# Editing a minibinder against a bacterial putative zinc protease domain

The site posed a problem of mixed chemistry: along the target's β-strands, oily side chains that favor burial lay beside arginines and backbone groups that need polar partners. The target was a bacterial putative ATP-dependent zinc protease domain-containing protein, possibly only one domain of it. Every structure and binding outcome here was predicted, not measured.

Target: MASGERGRDLPSLGWKERVGLPAWGLALKALVDPVSALSTLAVERIERVGRLRDEEGRLRLVLRLEVPVGRGRQRVKQVYAFYRRRTRLGEGLGDCVVVRTALALGEQLWEGELALVPSRRQYFLHLGRADLVGRFRVDPARVYAHPLRRRAFQPSPLLPLPETDKAAG

Starting 66-residue minibinder: MEVKLKSLNPSDSDGDTFTITAEFSVKSKDSDEWKVVRVELEFKKSDEEKALDKLNELWDKLKSLD

Predicted starting complex, target first:
Amino acid sequence: MASGERGRDLPSLGWKERVGLPAWGLALKALVDPVSALSTLAVERIERVGRLRDEEGRLRLVLRLEVPVGRGRQRVKQVYAFYRRRTRLGEGLGDCVVVRTALALGEQLWEGELALVPSRRQYFLHLGRADLVGRFRVDPARVYAHPLRRRAFQPSPLLPLPETDKAAG
Amino acid sequence: MEVKLKSLNPSDSDGDTFTITAEFSVKSKDSDEWKVVRVELEFKKSDEEKALDKLNELWDKLKSLD
């Protein structure tokens, strides 16, 4: 009986992939990084710009980010994101700002949390365990196993679906 | 009315003036259908916070509708 996990397993990523950030109309080359707990995104600049109401009517800090999107010549795209929290990325690293945005890879679309790091990283986006567990396996022998869909480039709505259960305090 | 921010996008700027495009998903309590309200705000970069304040005013108005 040849039923089973082979045809129904989580999709496998190569050790690098192209990832869409549809809320920002971007696609980035990403390192698949199961060593890190959180995904990270290189940014050139983080600016506080004001507050905007979230789904609960609570004013949340909005950040303008300059996200590097090109090679050679530095190209950046400005985007807005809600500040979510600060976190530490491990020993020896200072606190990082965490933001939330949609991530698209292969057939998966979900809300990821990105710790913002200095722009000197080779891969601007790293996918950590929080975005990998339950969604993907990692195959270190492959690269770019999932073609990038064109919709990942459109300034696509992040549709915040109604969530009745929110983490409180 | 239930209100959720669907998208918030600045233009790529090449001067002192920016445009924010914001979309809100709204749903009446009497309906299962989400509808979209789209707003474009043009502002000088120095007025960016005021543009966000206007979006908060719109959010409040939408929330108060049935």
């Amino acid at each position: 009986m040849a039923s089973g996990e082979r045809g129904r397993d989580l999709p496998s990523l190569g050790w690098k992939e192209r990832v869409g950030l549809p809320a920002w109309g971007l696609a980035l080359k990403a390192l698949v990084d199961p060593v890190s707990a959180l995904s990270t995104l290189a940014v050139e600049r983080i600016e506080r710009v004001g507050r905007l109401r979230d789904e609960e009517g609570r004013l949340r800090l909005v950040l303008r980010l300059e996200v590097p999107v090109g090679r050679g010549r530095q190209r950046v795209k400005q985007v807005y994101a809600f500040y979510r929290r600060r976190t530490r990325l491990g020993e020896g690293l200072g606190d990082c700002v965490v933001v939330r945005t949609a991530l698209a890879l292969g057939e998966q679309l979900w809300e990821g949390e990105l710790a913002l790091v200095p722009s000197r990283r080779q891969y601007f986006l790293h996918l950590g365990r929080a975005d990998l567990v339950g969604r993907f396996r990692v195959d270190p022998a492959r690269v770019y196993a999932h073609p990038l869909r064109r919709r990942a480039f459109q300034p696509s709505p992040l549709l915040p679906l109604p969530e009745t259960d929110k983490a409180a305090g | 009315m239930e209100v959720k921010l669907k998208s918030l996008n600045p233009s790529d700027s090449d001067g002192d003036t920016f445009t924010i495009t914001a979309e809100f998903s709204v749903k009446s309590k009497d309906s299962d259908e989400w509808k979209v309200v789209r707003v474009e705000l043009e502002f000088k970069k120095s007025d960016e916070e005021k543009a966000l304040d206007k979006l908060n005013e719109l959010w409040d108005k939408l929330k108060s509708l049935d």

A script chose each design's edits and applied them to the parent, the best binder up to that point. Edited residues always belong to the binder; both chains have a Leu52.

## 1. Glu2Lys + Trp34Asp + Leu52Lys

Binder Leu52, on the helix, rested against target Val49, Gly50 and Val62; Glu2 and Trp34 had no steady partners. The edited binder was predicted to grip the target worse. It docked elsewhere, with Lys52 forming salt bridges to target Asp33 and Glu91. The original nonpolar patch probably accommodated a charge poorly.

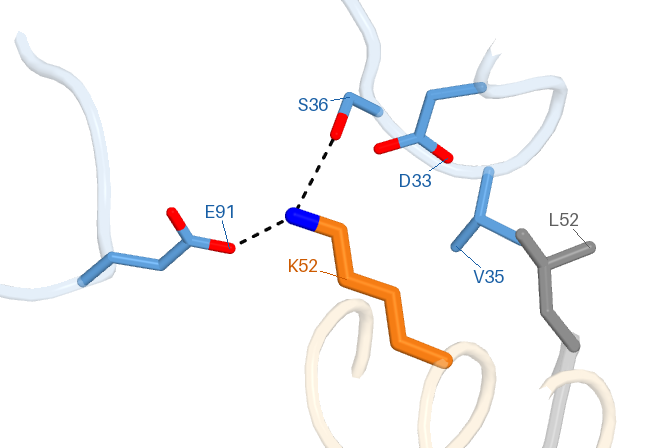
Leu52Lys near target Asp33, Val35, Ser36 and Glu91, with the old binder overlaid on the new pose (old side chain gray, new orange, target residues blue). Only one of the repeated predictions is pictured each time, with dashes for its possible hydrogen bonds; the text counts only contacts that most of the models share.

## 2. Leu5Ile + Glu48Leu + Asn56Gln

Leu5 touched target Leu52. Glu48 formed a salt bridge with target Arg64 and a hydrogen bond with Tyr80, while Asn56 hydrogen-bonded to the backbone of target Arg51 and Arg53. This form performed far worse than the parent in prediction. No reliable pose emerged. Leucine cannot make glutamate's polar bonds, and glutamine's longer reach may have misplaced the amide.

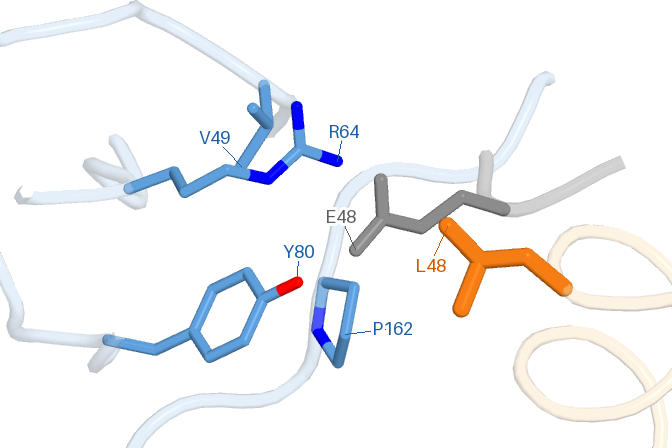
Glu48Leu near target Val49, Arg64, Tyr80 and Pro162.

## 3. Lys4Val + Phe43Tyr + Leu52Val

Lys4 grazed target Glu55, Phe43 grazed target Tyr80, and binder Leu52 covered the nonpolar patch. Under these edits, the modelled interface became weaker. In a shifted pose, Val4 met target Glu55 and Tyr43 hydrogen-bonded to Tyr80, but Val52 gave up the patch for target Leu52. Valine was perhaps too short to fill that space.

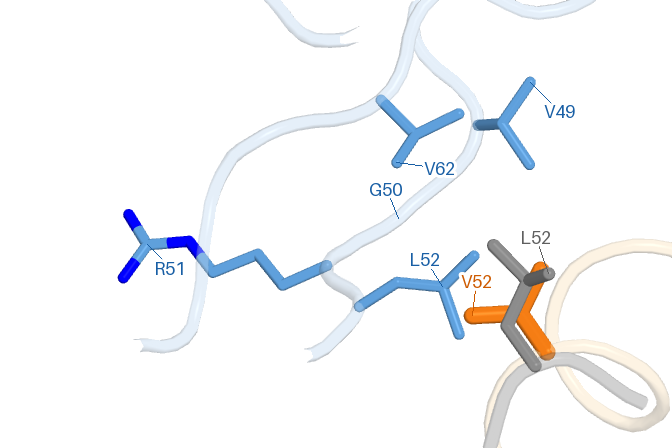
Leu52Val near target Val49, Gly50, Arg51, Leu52 and Val62.

## 4. Ser7Val + Leu55Thr + Trp59Glu

Leu55 leaned on target Leu52, and Trp59 lay against target Arg53 and Gly57; Ser7 had no steady contact. Judged against the parent, the variant's predicted hold was much looser. Its placement was uncertain. Although glutamate could in principle pair with arginine, losing nonpolar surface at two helix positions probably mattered more.

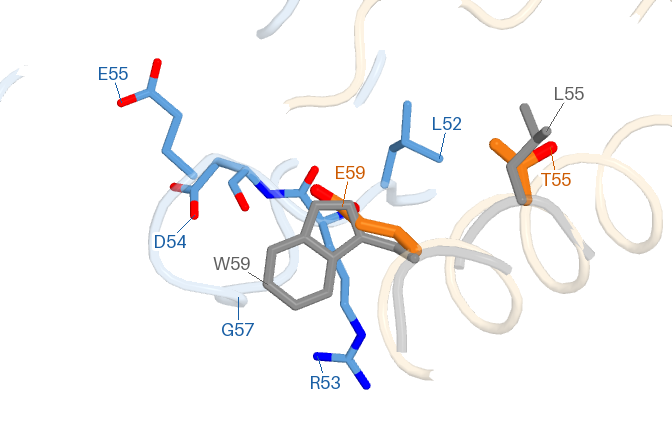
Trp59Glu and Leu55Thr overlaid on the parent's pose, near target Leu52, Arg53, Asp54, Glu55 and Gly57.

## 5. Lys4Ile + Leu55Phe

Lys4 only brushed target Glu55, whereas Leu55 sat against target Leu52. With these edits, predicted affinity fell steeply. No dependable pose remained. Since smaller threonine had also appeared in a losing design, position 55 may have required leucine's shape, though Lys4Ile could have contributed.

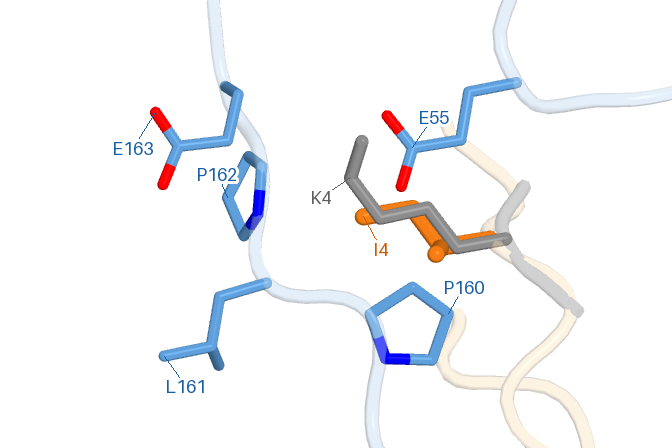
Lys4Ile overlaid on the parent's pose, near target Glu55 and Pro160 through Glu163.

## 6. Glu48Lys + Asn56Asp

Glu48 paired with target Arg64, and Asn56 bonded to the target's backbone. The computed outcome for engagement was a large loss. The model found no convincing arrangement. Lysine would set a positive charge beside the arginine, while aspartate keeps asparagine's size but cannot donate a hydrogen bond.

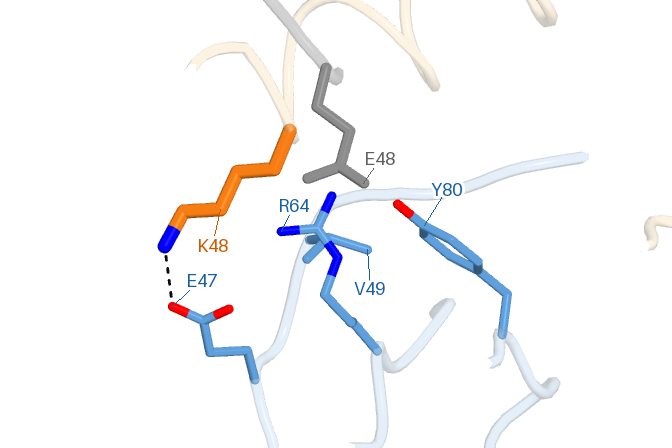
Glu48Lys near target Glu47, Val49, Arg64 and Tyr80.

## 7. Phe43Arg + Leu52Trp

Phe43 lay at the edge of target Tyr80, and binder Leu52 fitted against target Val49, Gly50 and Val62. This binder was expected to grip far worse. It could not be placed reliably. Tryptophan may have overfilled the patch, and replacing the phenylalanine with a charge may have disturbed the binder's core.

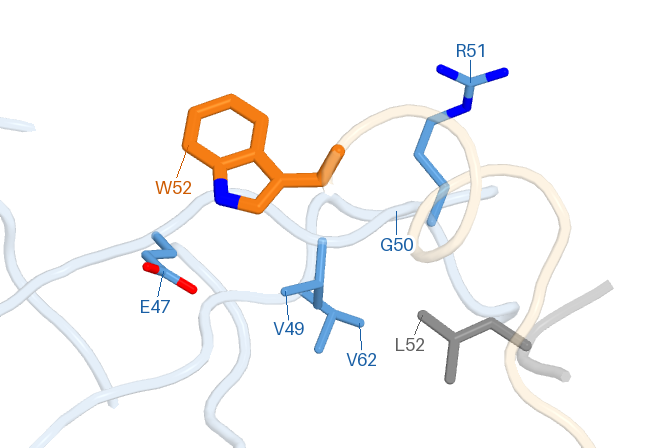
Leu52Trp overlaid on the parent's pose, near target Glu47, Val49, Gly50, Arg51 and Val62.

## 8. Glu23Gln + Glu49Lys + Asn56His

Glu49 touched target Gly50, Asn56 bonded to the backbone of target Arg51 and Arg53, and Glu23 had no steady partner. The edited form performed far below the parent in the model. No clear pose appeared. Histidine probably could not reproduce the amide's geometry, and added positive charge may have suited this arginine-rich surface poorly.

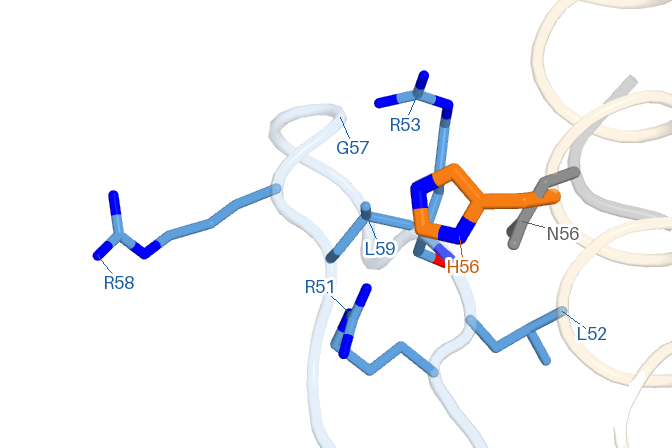
Asn56His overlaid on the parent's pose, near target Arg51, Leu52, Arg53, Gly57, Arg58 and Leu59.

## 9. Asp12Pro + Asp30Lys

Both aspartates sat in loops: Asp12 skimmed target Lys77 and Gln78, and Asp30 had no steady contact. Under these edits, the predicted interface became stronger, and this design became the parent. The pose shifted, but neither new residue touched the target steadily, so their contacts did not explain the gain. Proline may have stiffened its loop.

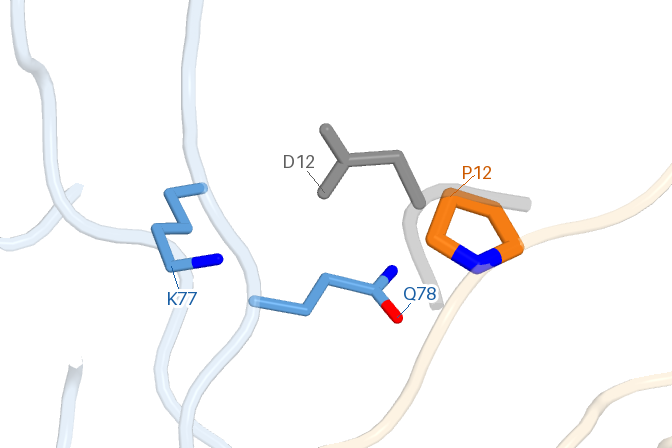
Asp12Pro near target Lys77 and Gln78.

## 10. Leu5Glu + Ile20Leu + Asn56His

Leu5 now only grazed target Leu52, Ile20 rested on target Tyr80, and Asn56 retained its backbone bonds. The variant's computed hold was far looser than the parent's. Docking was unresolved. Sharing Asn56His with design 8 cast suspicion on the lost amide, although neither design isolated it.

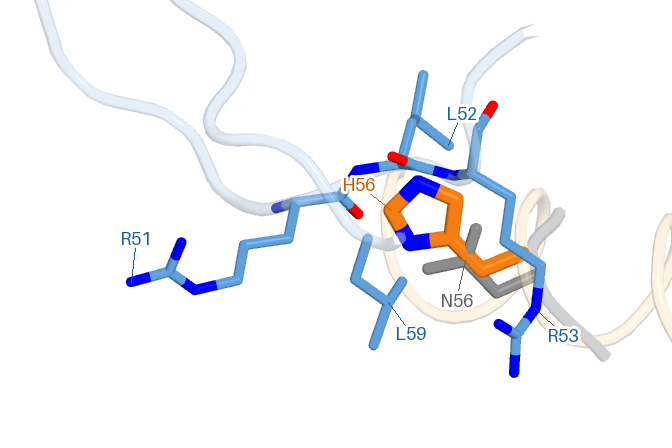
Asn56His overlaid on the parent's pose, near target Arg51, Leu52, Arg53 and Leu59.

## 11. Glu48Ser + Leu52Gln

Glu48 bonded to target Arg64 and Tyr80, while binder Leu52 contacted target Val49, Gly50 and Leu52. Where these edits were made, predicted affinity dropped sharply. No trustworthy pose resulted. Serine lacks glutamate's reach and charge, and glutamine probably paid a penalty for bringing a polar group to the nonpolar patch.

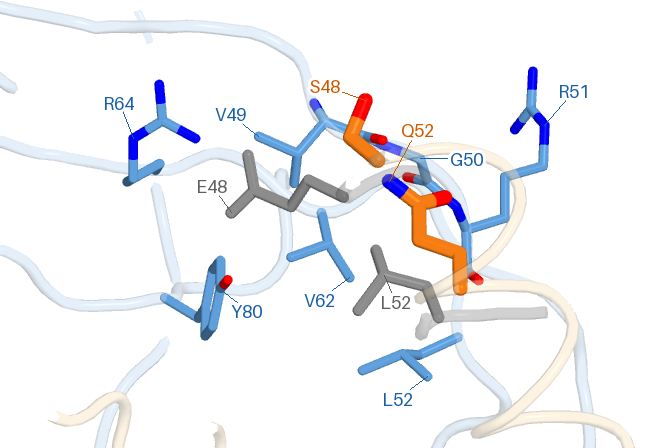
Leu52Gln and Glu48Ser overlaid on the parent's pose, near target Val49 through Leu52, Val62, Arg64 and Tyr80.

## 12. Phe24Trp + Lys27Arg + Trp59Tyr

Trp59 lay against target Arg53 and Gly57; Phe24 and Lys27, on the second strand, had no steady target contacts. The predicted outcome was an improvement, and all three edits passed into the new parent. The pose shifted, Tyr59 kept both partners, and binder Leu5 gained target Phe82. Unlike glutamate, tyrosine preserved an aromatic face for the arginine, which may explain why it was tolerated. No single edit could be credited.

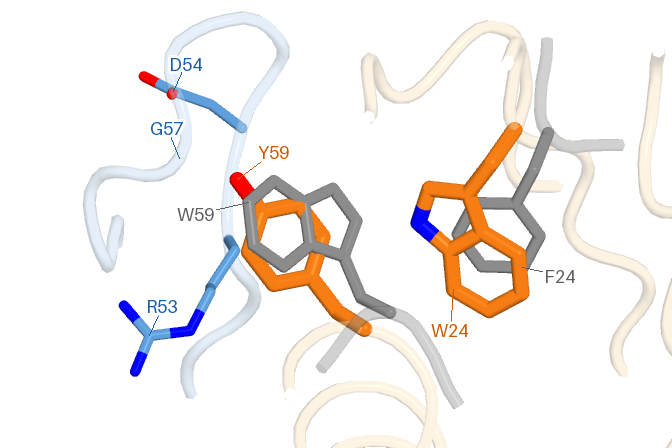
Trp59Tyr and Phe24Trp, with target Arg53, Asp54 and Gly57.

## 13. Lys6Leu + Ser7Lys + Leu8Arg

On the first strand, Lys6 brushed target Leu158 through Pro160, Ser7 had no steady partner, and Leu8 nestled against target Leu52 and Tyr80. The edited binder was predicted to grip far worse. Arg8 reached target Phe82 and the Arg53 backbone but left Tyr80, and the shifted pose separated binder Pro10 from target Gln78 and binder Glu49 from target Gly50. A long, charged side chain probably fitted leucine's place poorly.

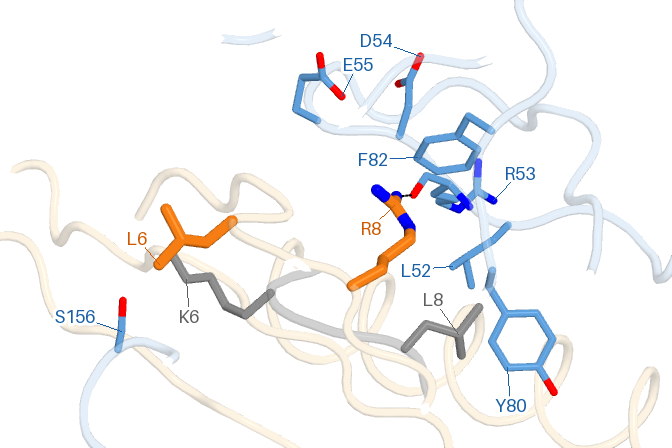
Leu8Arg and Lys6Leu near target Leu52 through Glu55, Tyr80, Phe82 and Ser156.

## 14. Glu23Phe + Glu48Tyr

Glu23 had no steady contact, while Glu48 engaged target Val49, Arg64 and Tyr80. This form's modelled performance was far worse than the parent's. Tyr48 lay against Arg64 without either polar bond, and binder Pro10, Ile20 and Glu49 lost contacts as the pose moved. Packing apparently could not replace the carboxylate.

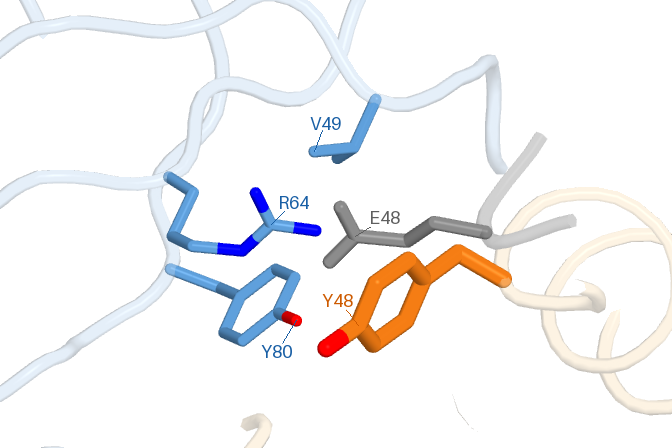
Glu48Tyr near target Val49, Arg64 and Tyr80.

## 15. Lys6Arg + Asn9Gln

Lys6 skimmed target Leu158 through Pro160, and Asn9 skimmed target Ala23, Trp24 and Tyr80. The predicted interface became neither stronger nor weaker, so the parent was retained. Arg6 met target Leu161, Gln9 hydrogen-bonded to the backbone of target Ala23, and binder Phe18 reached target Gln78. These peripheral contacts may have been too exposed to add much.

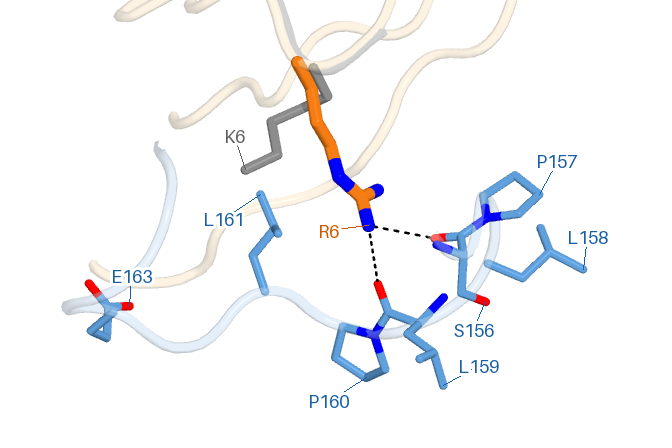
Lys6Arg near target Ser156 through Leu161 and Glu163.

## 16. Pro10Ala + Phe18Tyr

Pro10 spanned target Gln78, Val79 and Tyr80, while Phe18 just reached Tyr80. Against the parent, the variant's predicted hold was much looser. In a shifted pose, Ala10 kept only Tyr80, Tyr18 hydrogen-bonded to Gln78, and binder Lys45 came near the like-charged target Arg64. The new bond apparently did not offset that repulsion and the loss of proline's rigid ring.

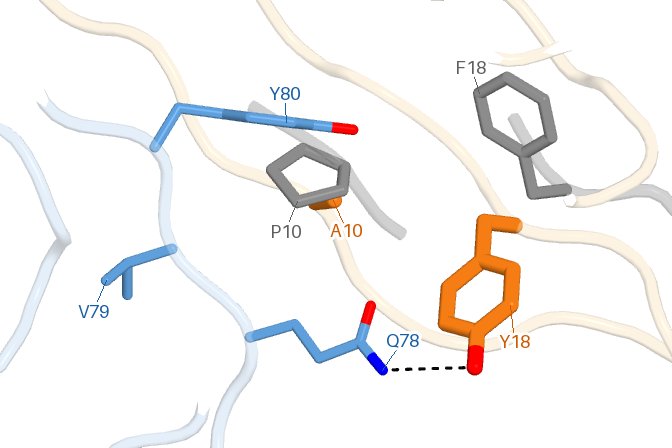
Pro10Ala and Phe18Tyr near target Gln78, Val79 and Tyr80.

## 17. Glu23Asn + Glu48Trp + Glu49Asp

Glu48 bonded to target Arg64 and Tyr80, Glu49 touched target Gly50, and Glu23 had no steady partner. With these edits, computed affinity declined greatly. Trp48 hydrogen-bonded to the backbone of target Val49 but lost both original bonds, and Asp49 made no steady contact. The pose shifted, giving binder Tyr59 new backbone bonds while loosening Pro10 and Ile20 from the target. The missing carboxylate at position 48 was again a likely cause.

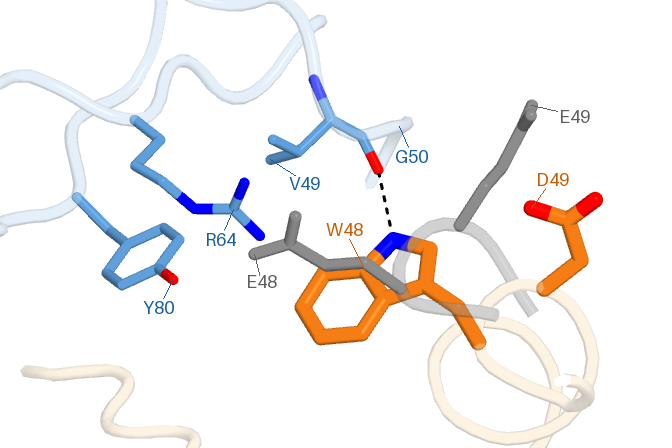
Glu48Trp and Glu49Asp near target Val49, Gly50, Arg64 and Tyr80.

## What the predictions favored

The best binder was design 12, carrying Asp12Pro + Phe24Trp + Lys27Arg + Asp30Lys + Trp59Tyr. It was predicted to bind far better than the start, with a confidently modelled interface.

Final sequence: MEVKLKSLNPSPSDGDTFTITAEWSVRSKKSDEWKVVRVELEFKKSDEEKALDKLNELYDKLKSLD

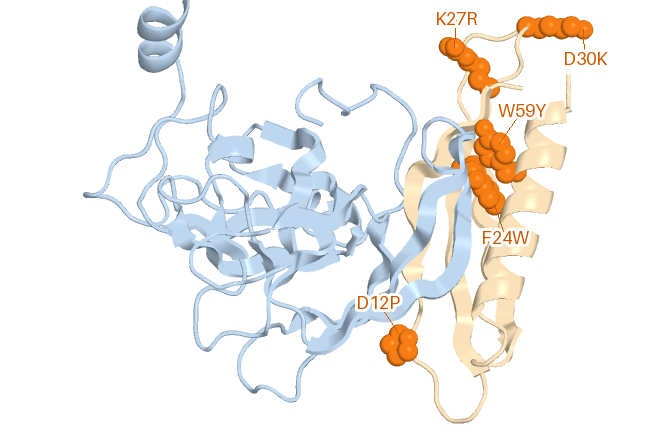
The final complex, with the target pale blue, the binder pale orange and side chains changed from the start as orange spheres.

On the binder's helix, the predictions favored a carboxylate at 48 for target Arg64 and Tyr80, and asparagine at 56 for the backbone of target Arg51 and Arg53. They favored leucines at 52 and 55 against the patch formed by target Val49, Gly50, Leu52 and Val62. An aromatic ring at 59 suited target Arg53, which also paired with the unedited binder Asp60. On the binder's strands, nonpolar Leu8, Pro10 and Ile20 gathered around target Tyr80, with Leu5 reaching target Phe82.

Because edits always came in groups, these preferences remained inferences. The predictions argued against replacing Glu48 or Asn56, resizing the helix leucines, putting polar groups on the nonpolar patch, or trading central contacts for peripheral hydrogen bonds. They favored preserving the chemistry of the central contacts while varying the loops and strand positions outside them.